# Antibody changes at the helical face of a Pseudoalteromonas HPt domain

The antibody Fv reviewed here covers a mostly helical surface of an HPt domain-containing protein from Pseudoalteromonas, where nonpolar side chains lie beside small polar residues and histidines. All structures and shifts in binding come from a computer model, and none is measured.

Target sequence: MEDMVIDEDALLGMKSLLGEHFNDTLDFCYNEFDRLNQELKQTINNDNESAIRHAHSLKSNATQFGALSLAEMAKNVEHSLNKGNLDEALTYAALLQTFIDKTKKEIDIWRINS

Starting design: VH: QVQLVQSGAEVKKPGASVKVSCKASGYSLTQVINHWVRQAPGQGLEWIGEFDLQEDYKNYNEKFKSKATMTVDTSTNTAYMELSSLRSEDTAVYYCASFVDVAPWLPRAYWGQGTLVTVSS VL: DIQMTQSPSSLSASVGDRVTITCSASSSVDSLYWYQQKPGKAPKLLIYDASRLASGVPSRFSGSGSGTDYTFTISSLQPEDIATYYCQQYSNDGYTFGQGTKVEIK

Computed backbone of the complex, before any changes:
């Protein structure tokens, strides 16, 4: 339903930096999105510092590949955890997997059409 | 076209300051870890520091903490390194570099052409 | 501070020779890199993580080692390999270069 905001200039920048290894690295990044979200879910209720680090890493990885909507959602989780507002953080974190899945689809559309 | 283009050579007197620029093209400096390295004439490479904009993280070689200041202007996609209180032993070629470290099997490094800073009375 | 000692400081060899350079760290390092620097040019990354070839680097270059002792090899020296070679460590203390090894053709 909602389109993910994708920064195509960031994707082109990464493609230029990575050359022939861009697609394999992007696939690694997709797996990192899933891994970091899983680690965030495992820690969000019992290890606030680790949860903050996982949300931060998800935001950073998403930003590097132009996944702006995903990065914003991860930023919201990180910010809520830094404020000590766990209920707010859980609300945002519940959306992360949906944003990840849609982000992968939107970037794959860009890959095909580019 | 990935490219790092540095400012031209500088001649300075002892006690002065210099600011070396490094403009990136083809990517954003927010996508890389920015490094500065120097090489005195006829000598080896010496690491000055690194600057990760996404993490708001700077790490300087202890030798340079009171000498060098690294900044980045994201609006012009240009990295800067300022050297203060210049002495003759600061005479060197100064390099900027961009390190890409997004996957464990594929670090990449891109270097500027170098900027000669000469400090003489 | 981790110190990196390269050996030899210079060498002269013939085209086709096997060239070996060693790098010793004063204590264990996390990652080790090898760079090539040709006269008047910026360094070029050849080897990362001690033994892995950077993209586009010819297979005659190789690296090995772990902990404190590392080796860089050119299996068959070519004229274009005239350069100075540097090891570089990464650890919690930051980055440190070795002093370099100048490679020349006889």

Antibody residues are marked HC (heavy chain) or LC (light chain), and unmarked residues belong to the target. Numbering is sequential along each chain. At the start, CDR-H1 lies over A10, G13, M14 and L17, CDR-H2 meets H56, S60 and T63, and CDR-H3 reaches from L17 to F28 and F65. Each step is compared with the working design, the best one so far.

## Step 1: HC Q31L, HC V102A, HC R108I and LC D93G

In CDR-H1, HC Q31 touches M14 and hydrogen-bonds to the A10 backbone. In CDR-H3, HC V102 contacts M14, L18, T25, Q64 and F65, while HC R108 only grazes L17, L18, G19 and H21. LC D93 in CDR-L3 has no lasting target contact.

The combination is predicted to improve binding and becomes the working design. HC L31 rests against A10, G13, M14 and Q64, with a backbone hydrogen bond to Q64. HC I108 meets L18, HC A102 makes only light contacts, and LC G93 stays off the target. Better nonpolar coverage may explain the gain, but this step cannot apportion the credit.

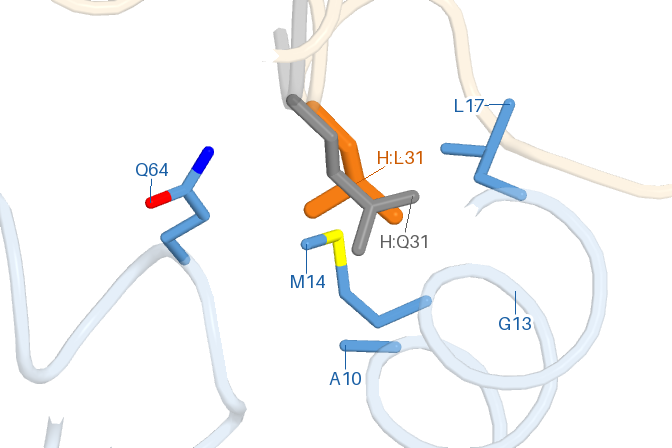
HC Q31L beside A10, G13, M14, L17 and Q64, with the old side chain gray, the new one orange and target residues blue. These views use one predicted model apiece and draw its polar contacts as dashes; the discussion ignores those that don't recur across predictions.

## Step 2: HC I108R

Arginine returns in place of the isoleucine lying against L18. Predicted affinity is lower, so HC I108 stays. The arginine still touches L18 and adds a salt bridge to E20, but HC W105 loses H21 and D24. An exposed ion pair may be poor compensation for a compact hydrophobic neighbor to L18.

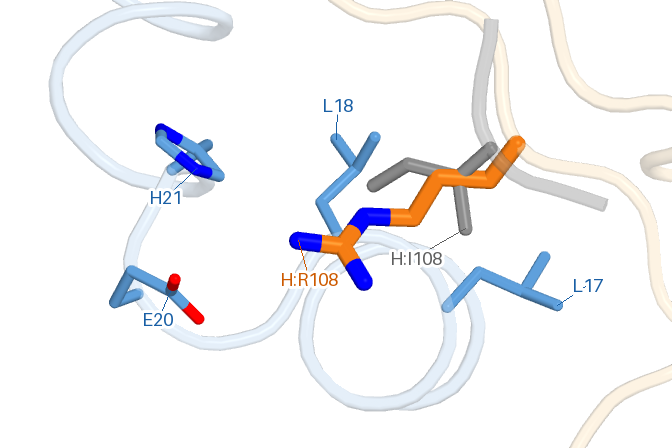
HC I108R near L17, L18, E20 and H21.

## Step 3: HC Q54N, HC F99Y, HC A102V and HC I108F

HC Q54 in CDR-H2 bonds to the S60 backbone and touches T63. HC F99 has no persistent contact, HC A102 brushes T25, F28, Q64 and F65, and HC I108 meets L18.

The set is predicted to be strongly deleterious and is dropped. HC N54 keeps the S60 bond, HC V102 reaches M14 and F65, and neither new aromatic residue holds onto the target. Losing the L18 contact and the bond from HC L31 to Q64 may contribute, though no single change can be blamed.

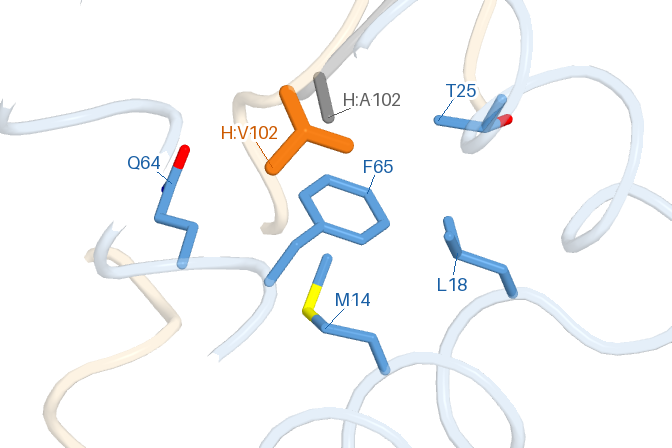
HC A102V among M14, L18, T25, Q64 and F65.

## Step 4: HC W105D

This CDR-H3 tryptophan spans H21, D24, T25 and F28 and hydrogen-bonds to T25. Replacing it is predicted to impair binding, and it is retained. Aspartate makes no stable contact, although HC L106 and LC S55 now reach H21. The short acid probably cannot replace the broad ring, and D24 may repel it.

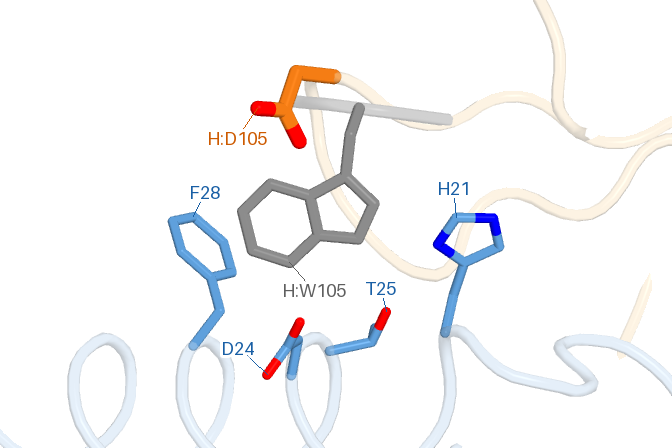
HC W105D opposite H21, D24, T25 and F28.

## Step 5: HC Y27L

HC Y27 in CDR-H1 lies across G13 and L17. With leucine, predicted affinity is much lower, and the change is discarded. The model finds no reliable placement for the antibody, so new contacts cannot be read. Glycine leaves a flat patch on a helix, which plausibly suits a ring better than a branched side chain.

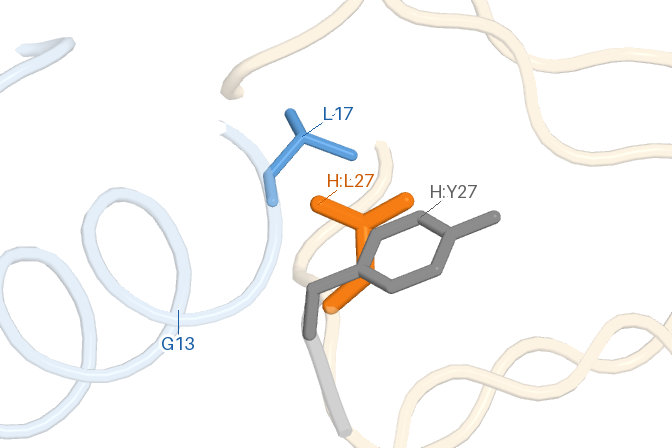
HC Y27L next to G13 and L17.

## Step 6: HC L106F

HC L106 in CDR-H3 touches L18. The larger residue is predicted to be deleterious, so leucine remains. Phenylalanine sits against H21 instead, and two hydrogen bonds disappear, from HC W105 to T25 and from LC S55 to E20. The ring may unsettle its neighbors.

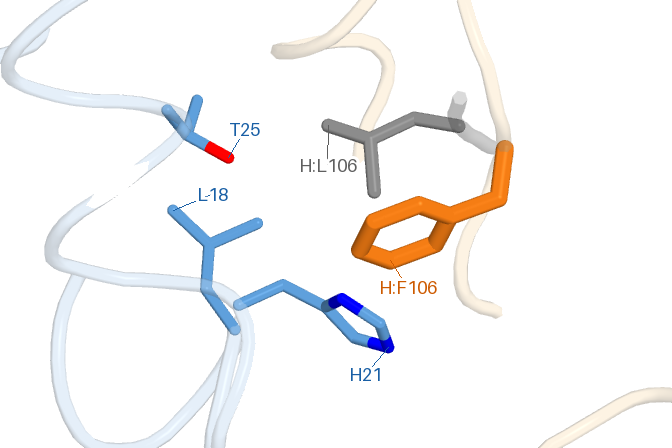
HC L106F near L18, H21 and T25.

## Step 7: HC Q54N

Here the glutamine that bonds to the S60 backbone and touches T63 is shortened on its own. This is predicted to be beneficial and enters the working design. Asparagine preserves the bond while giving up T63, and HC L31 gains L17. A shorter amide may make the same bond with less flexibility to lose. The result suggests that step 3's penalty comes from its other changes or their combination.

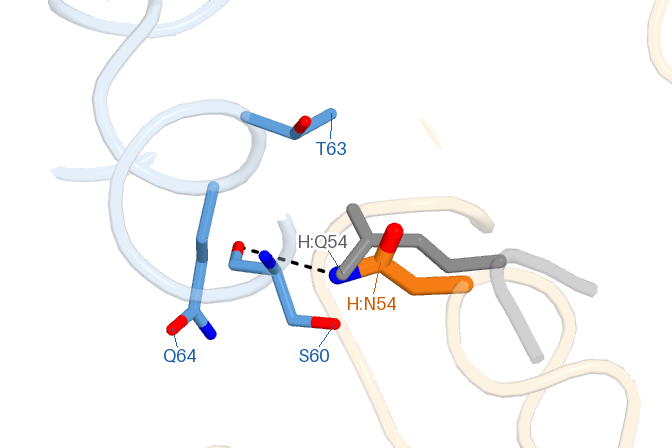
HC Q54N beside S60, T63 and Q64.

## Step 8: HC I33T, HC A102P, HC I108R and LC G94V

HC A102 touches F65 and HC I108 touches L18, while HC I33 in CDR-H1 and LC G94 in CDR-L3 have no regular target contacts.

Together the changes are predicted to impair binding severely, and none is kept. HC P102 reaches M14, L18, T25 and F65, HC R108 touches L18 and bonds to its backbone, and the other two remain uninvolved. HC W105 loses H21 and its T25 bond. Proline could distort the loop, and the arginine is already unfavorable alone in step 2, but their shares are unknown.

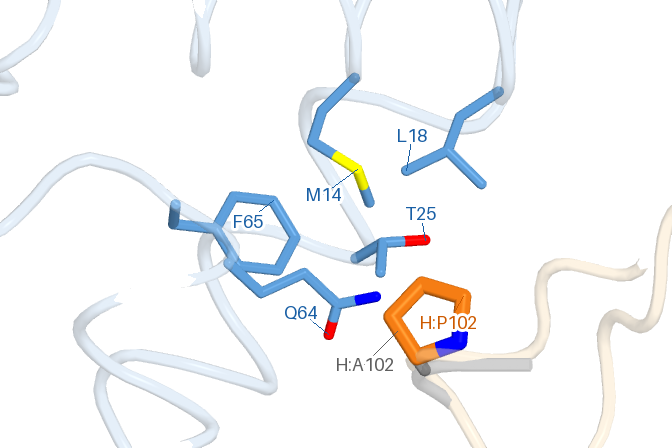
HC A102P among M14, L18, T25, Q64 and F65.

## Step 9: HC Y110K

At the end of CDR-H3, HC Y110 leans on L17 and hydrogen-bonds to its backbone. Lysine is predicted to be roughly neutral, and the working design keeps tyrosine. The lysine only skims L17, which HC L31 and HC V32 also lose. New contacts from HC A109 to L17, HC V100 to M14 and HC L106 to H21 may compensate.

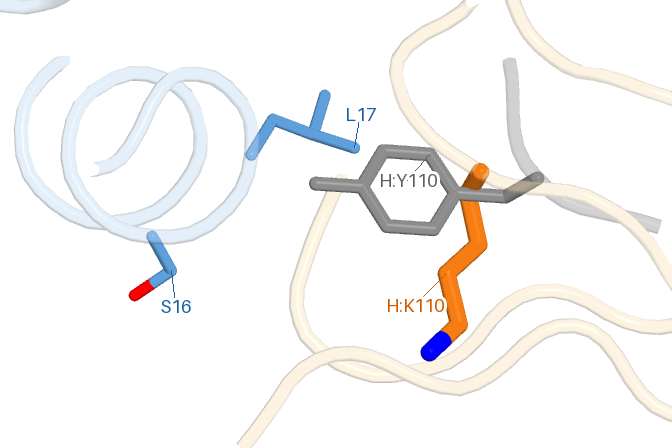
HC Y110K alongside S16 and L17.

## Step 10: HC E55H

HC E55 in CDR-H2 rests against H56 and hydrogen-bonds to both H56 and S60. Predicted affinity is lower with histidine, which is not adopted. It touches S60 but makes neither bond. A carboxylate that accepts hydrogen bonds from both residues appears to suit this polar patch better.

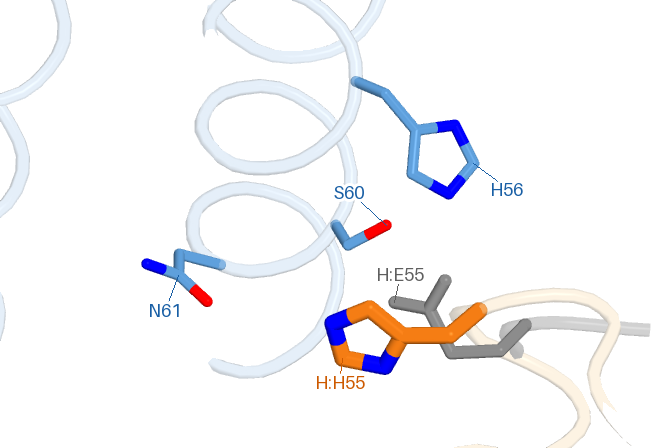
HC E55H facing H56, S60 and N61.

## Step 11: HC A103D

HC A103 in CDR-H3 nestles against T25 and F28. Aspartate is predicted to be highly deleterious and is set aside. The complex has no dependable modelled arrangement. A likely cause is the cost of stripping water from a charge beside the F28 ring.

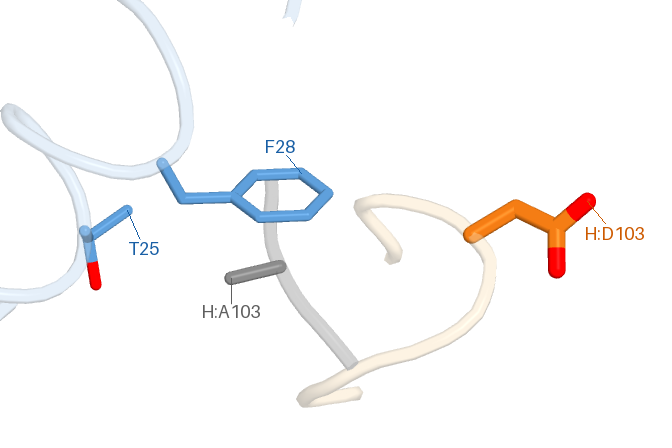
HC A103D laid onto the earlier design's pose, near T25 and F28.

## Step 12: HC L31I, HC E55Q, HC P104F and LC S55M

HC L31 covers A10, G13, M14, L17 and Q64, with its backbone bond to Q64. HC E55 bonds to H56 and S60, HC P104 touches F28, and LC S55 in CDR-L2 contacts and bonds to H21.

Predicted affinity is far lower, leaving the working design unchanged. The antibody's position becomes too uncertain to assign contacts. Four contacting residues in four loops change at once, so the cause remains open.

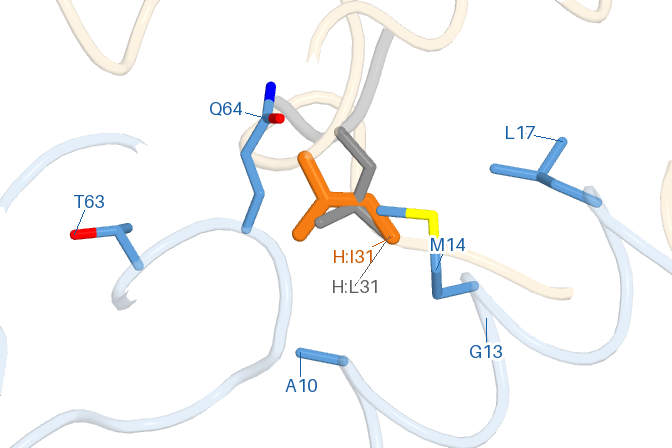
HC L31I near A10, G13, M14, L17, T63 and Q64.

## Step 13: HC N54H

HC N54 hydrogen-bonds to the S60 backbone. Histidine is predicted to impair binding, so asparagine stays. The ring keeps that bond and adds contact with S60 and T63. Since all three residues tried here can make the bond, the smallest may simply fit best.

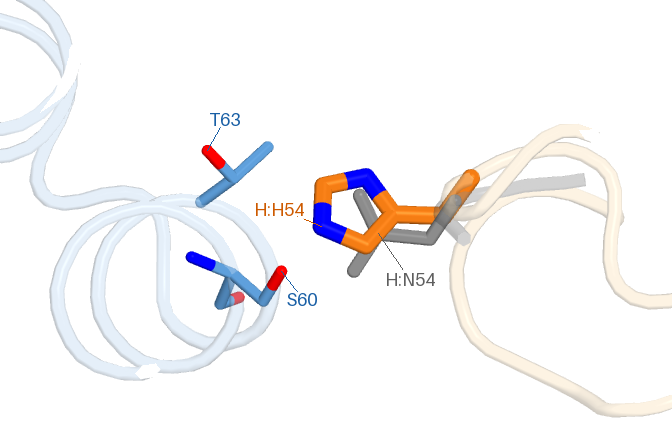
HC N54H beside S60 and T63.

## Step 14: HC I108F

The isoleucine against L18 now becomes phenylalanine with no accompanying change. This is predicted to be strongly deleterious and is not carried forward. The ring only grazes L17 and L18, while HC L31 and HC V32 lose L17. With arginine also disfavored, the position seems to need a compact aliphatic shape, beyond hydrophobicity alone. This change could account for much of step 3's outcome.

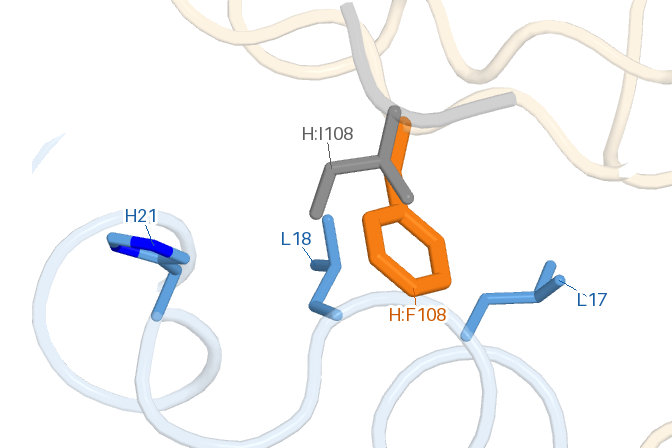
HC I108F near L17, L18 and H21.

## Step 15: HC E55D

The glutamate bonded to H56 and S60 is shortened by one carbon. Predicted affinity is lower, and glutamate remains. Aspartate keeps both bonds, but HC V100 loses L18, HC A103 loses T25 and HC W105 loses H21. Its shorter reach may shift the antibody, suggesting that length matters along with the carboxylate.

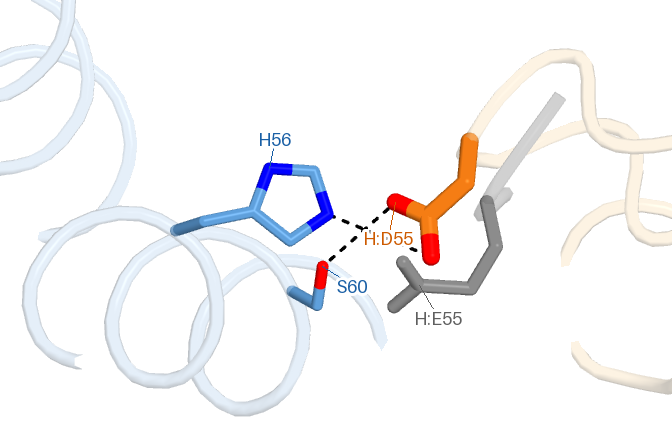
HC E55D facing H56 and S60.

## Step 16: HC P107L

HC P107 in CDR-H3 has no sustained target contact. Leucine is predicted to improve binding and joins the working design. It also stays off the target. HC L106 gains H21, while HC W105 loses it and HC A103 loses T25 and F28. These contacts do not explain the gain, though removing proline may relax the loop. They also caution against blaming earlier penalties on the same lost contacts.

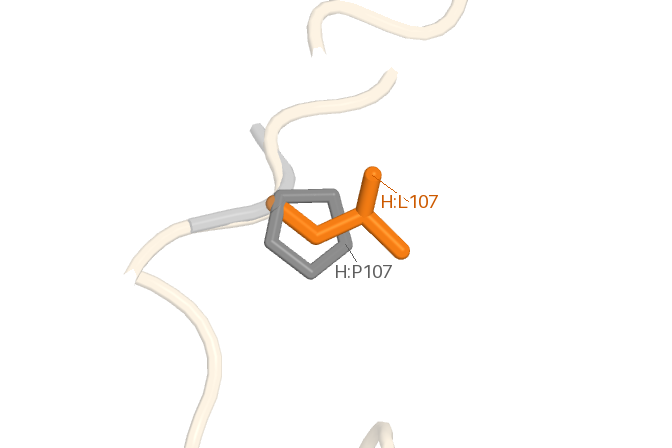
HC P107L, with no target residue close enough to be drawn.

## Step 17: HC V100T

HC V100 in CDR-H3 sits against L17 and L18. Threonine is predicted to impair binding greatly, so valine is kept. The new residue only brushes M14 and L18, and HC L31 loses L17. As the two side chains are similar in shape, the likely cost is a hydroxyl in nonpolar surroundings.

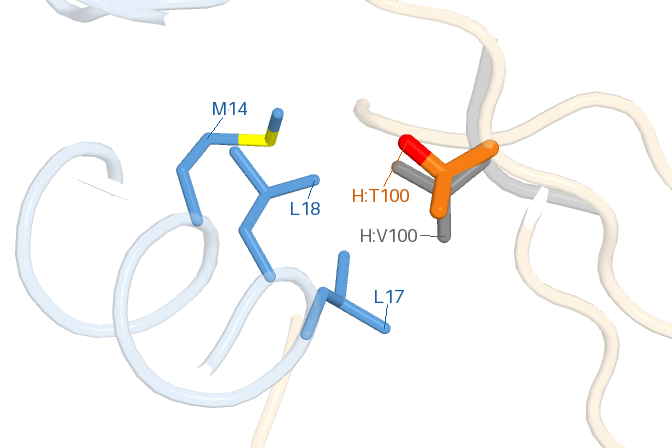
HC V100T near M14, L17 and L18.

## The resulting design

The best design overall is that of step 16, carrying HC Q31L, HC Q54N, HC V102A, HC P107L, HC R108I and LC D93G. Its predicted affinity is far higher than the starting design's, and its interface is modelled with confidence. In that model, HC N54 touches T63 and no longer shows the S60 bond.

Final design: VH: QVQLVQSGAEVKKPGASVKVSCKASGYSLTLVINHWVRQAPGQGLEWIGEFDLNEDYKNYNEKFKSKATMTVDTSTNTAYMELSSLRSEDTAVYYCASFVDAAPWLLIAYWGQGTLVTVSS VL: DIQMTQSPSSLSASVGDRVTITCSASSSVDSLYWYQQKPGKAPKLLIYDASRLASGVPSRFSGSGSGTDYTFTISSLQPEDIATYYCQQYSNGGYTFGQGTKVEIK

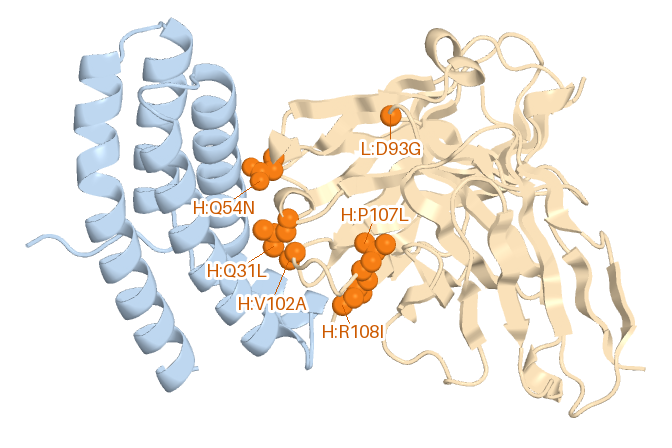
The whole final complex, with the target pale blue, the binder pale orange and side chains that differ from the start as orange spheres.

## What this target wants from a binder

The predictions favor close nonpolar coverage of G13, L17 and L18, with an aromatic ring at HC 27, valine at HC 100 and isoleucine at HC 108. HC L31 and HC A102 belong to the best design, though neither is tested alone. Around D24 and F28, the model prefers tryptophan at HC 105, a small uncharged residue at HC 103 and leucine over phenylalanine at HC 106. The polar patch at H56, S60 and T63 favors glutamate's full reach at HC 55 and a short amide at HC 54. Leucine is preferred to proline at HC 107, and HC 110 tolerates lysine.

The predictions argue against acids near F28, a hydroxyl at HC 100, and arginine or phenylalanine at HC 108. An added salt bridge or wider contact does not by itself raise predicted affinity on this surface.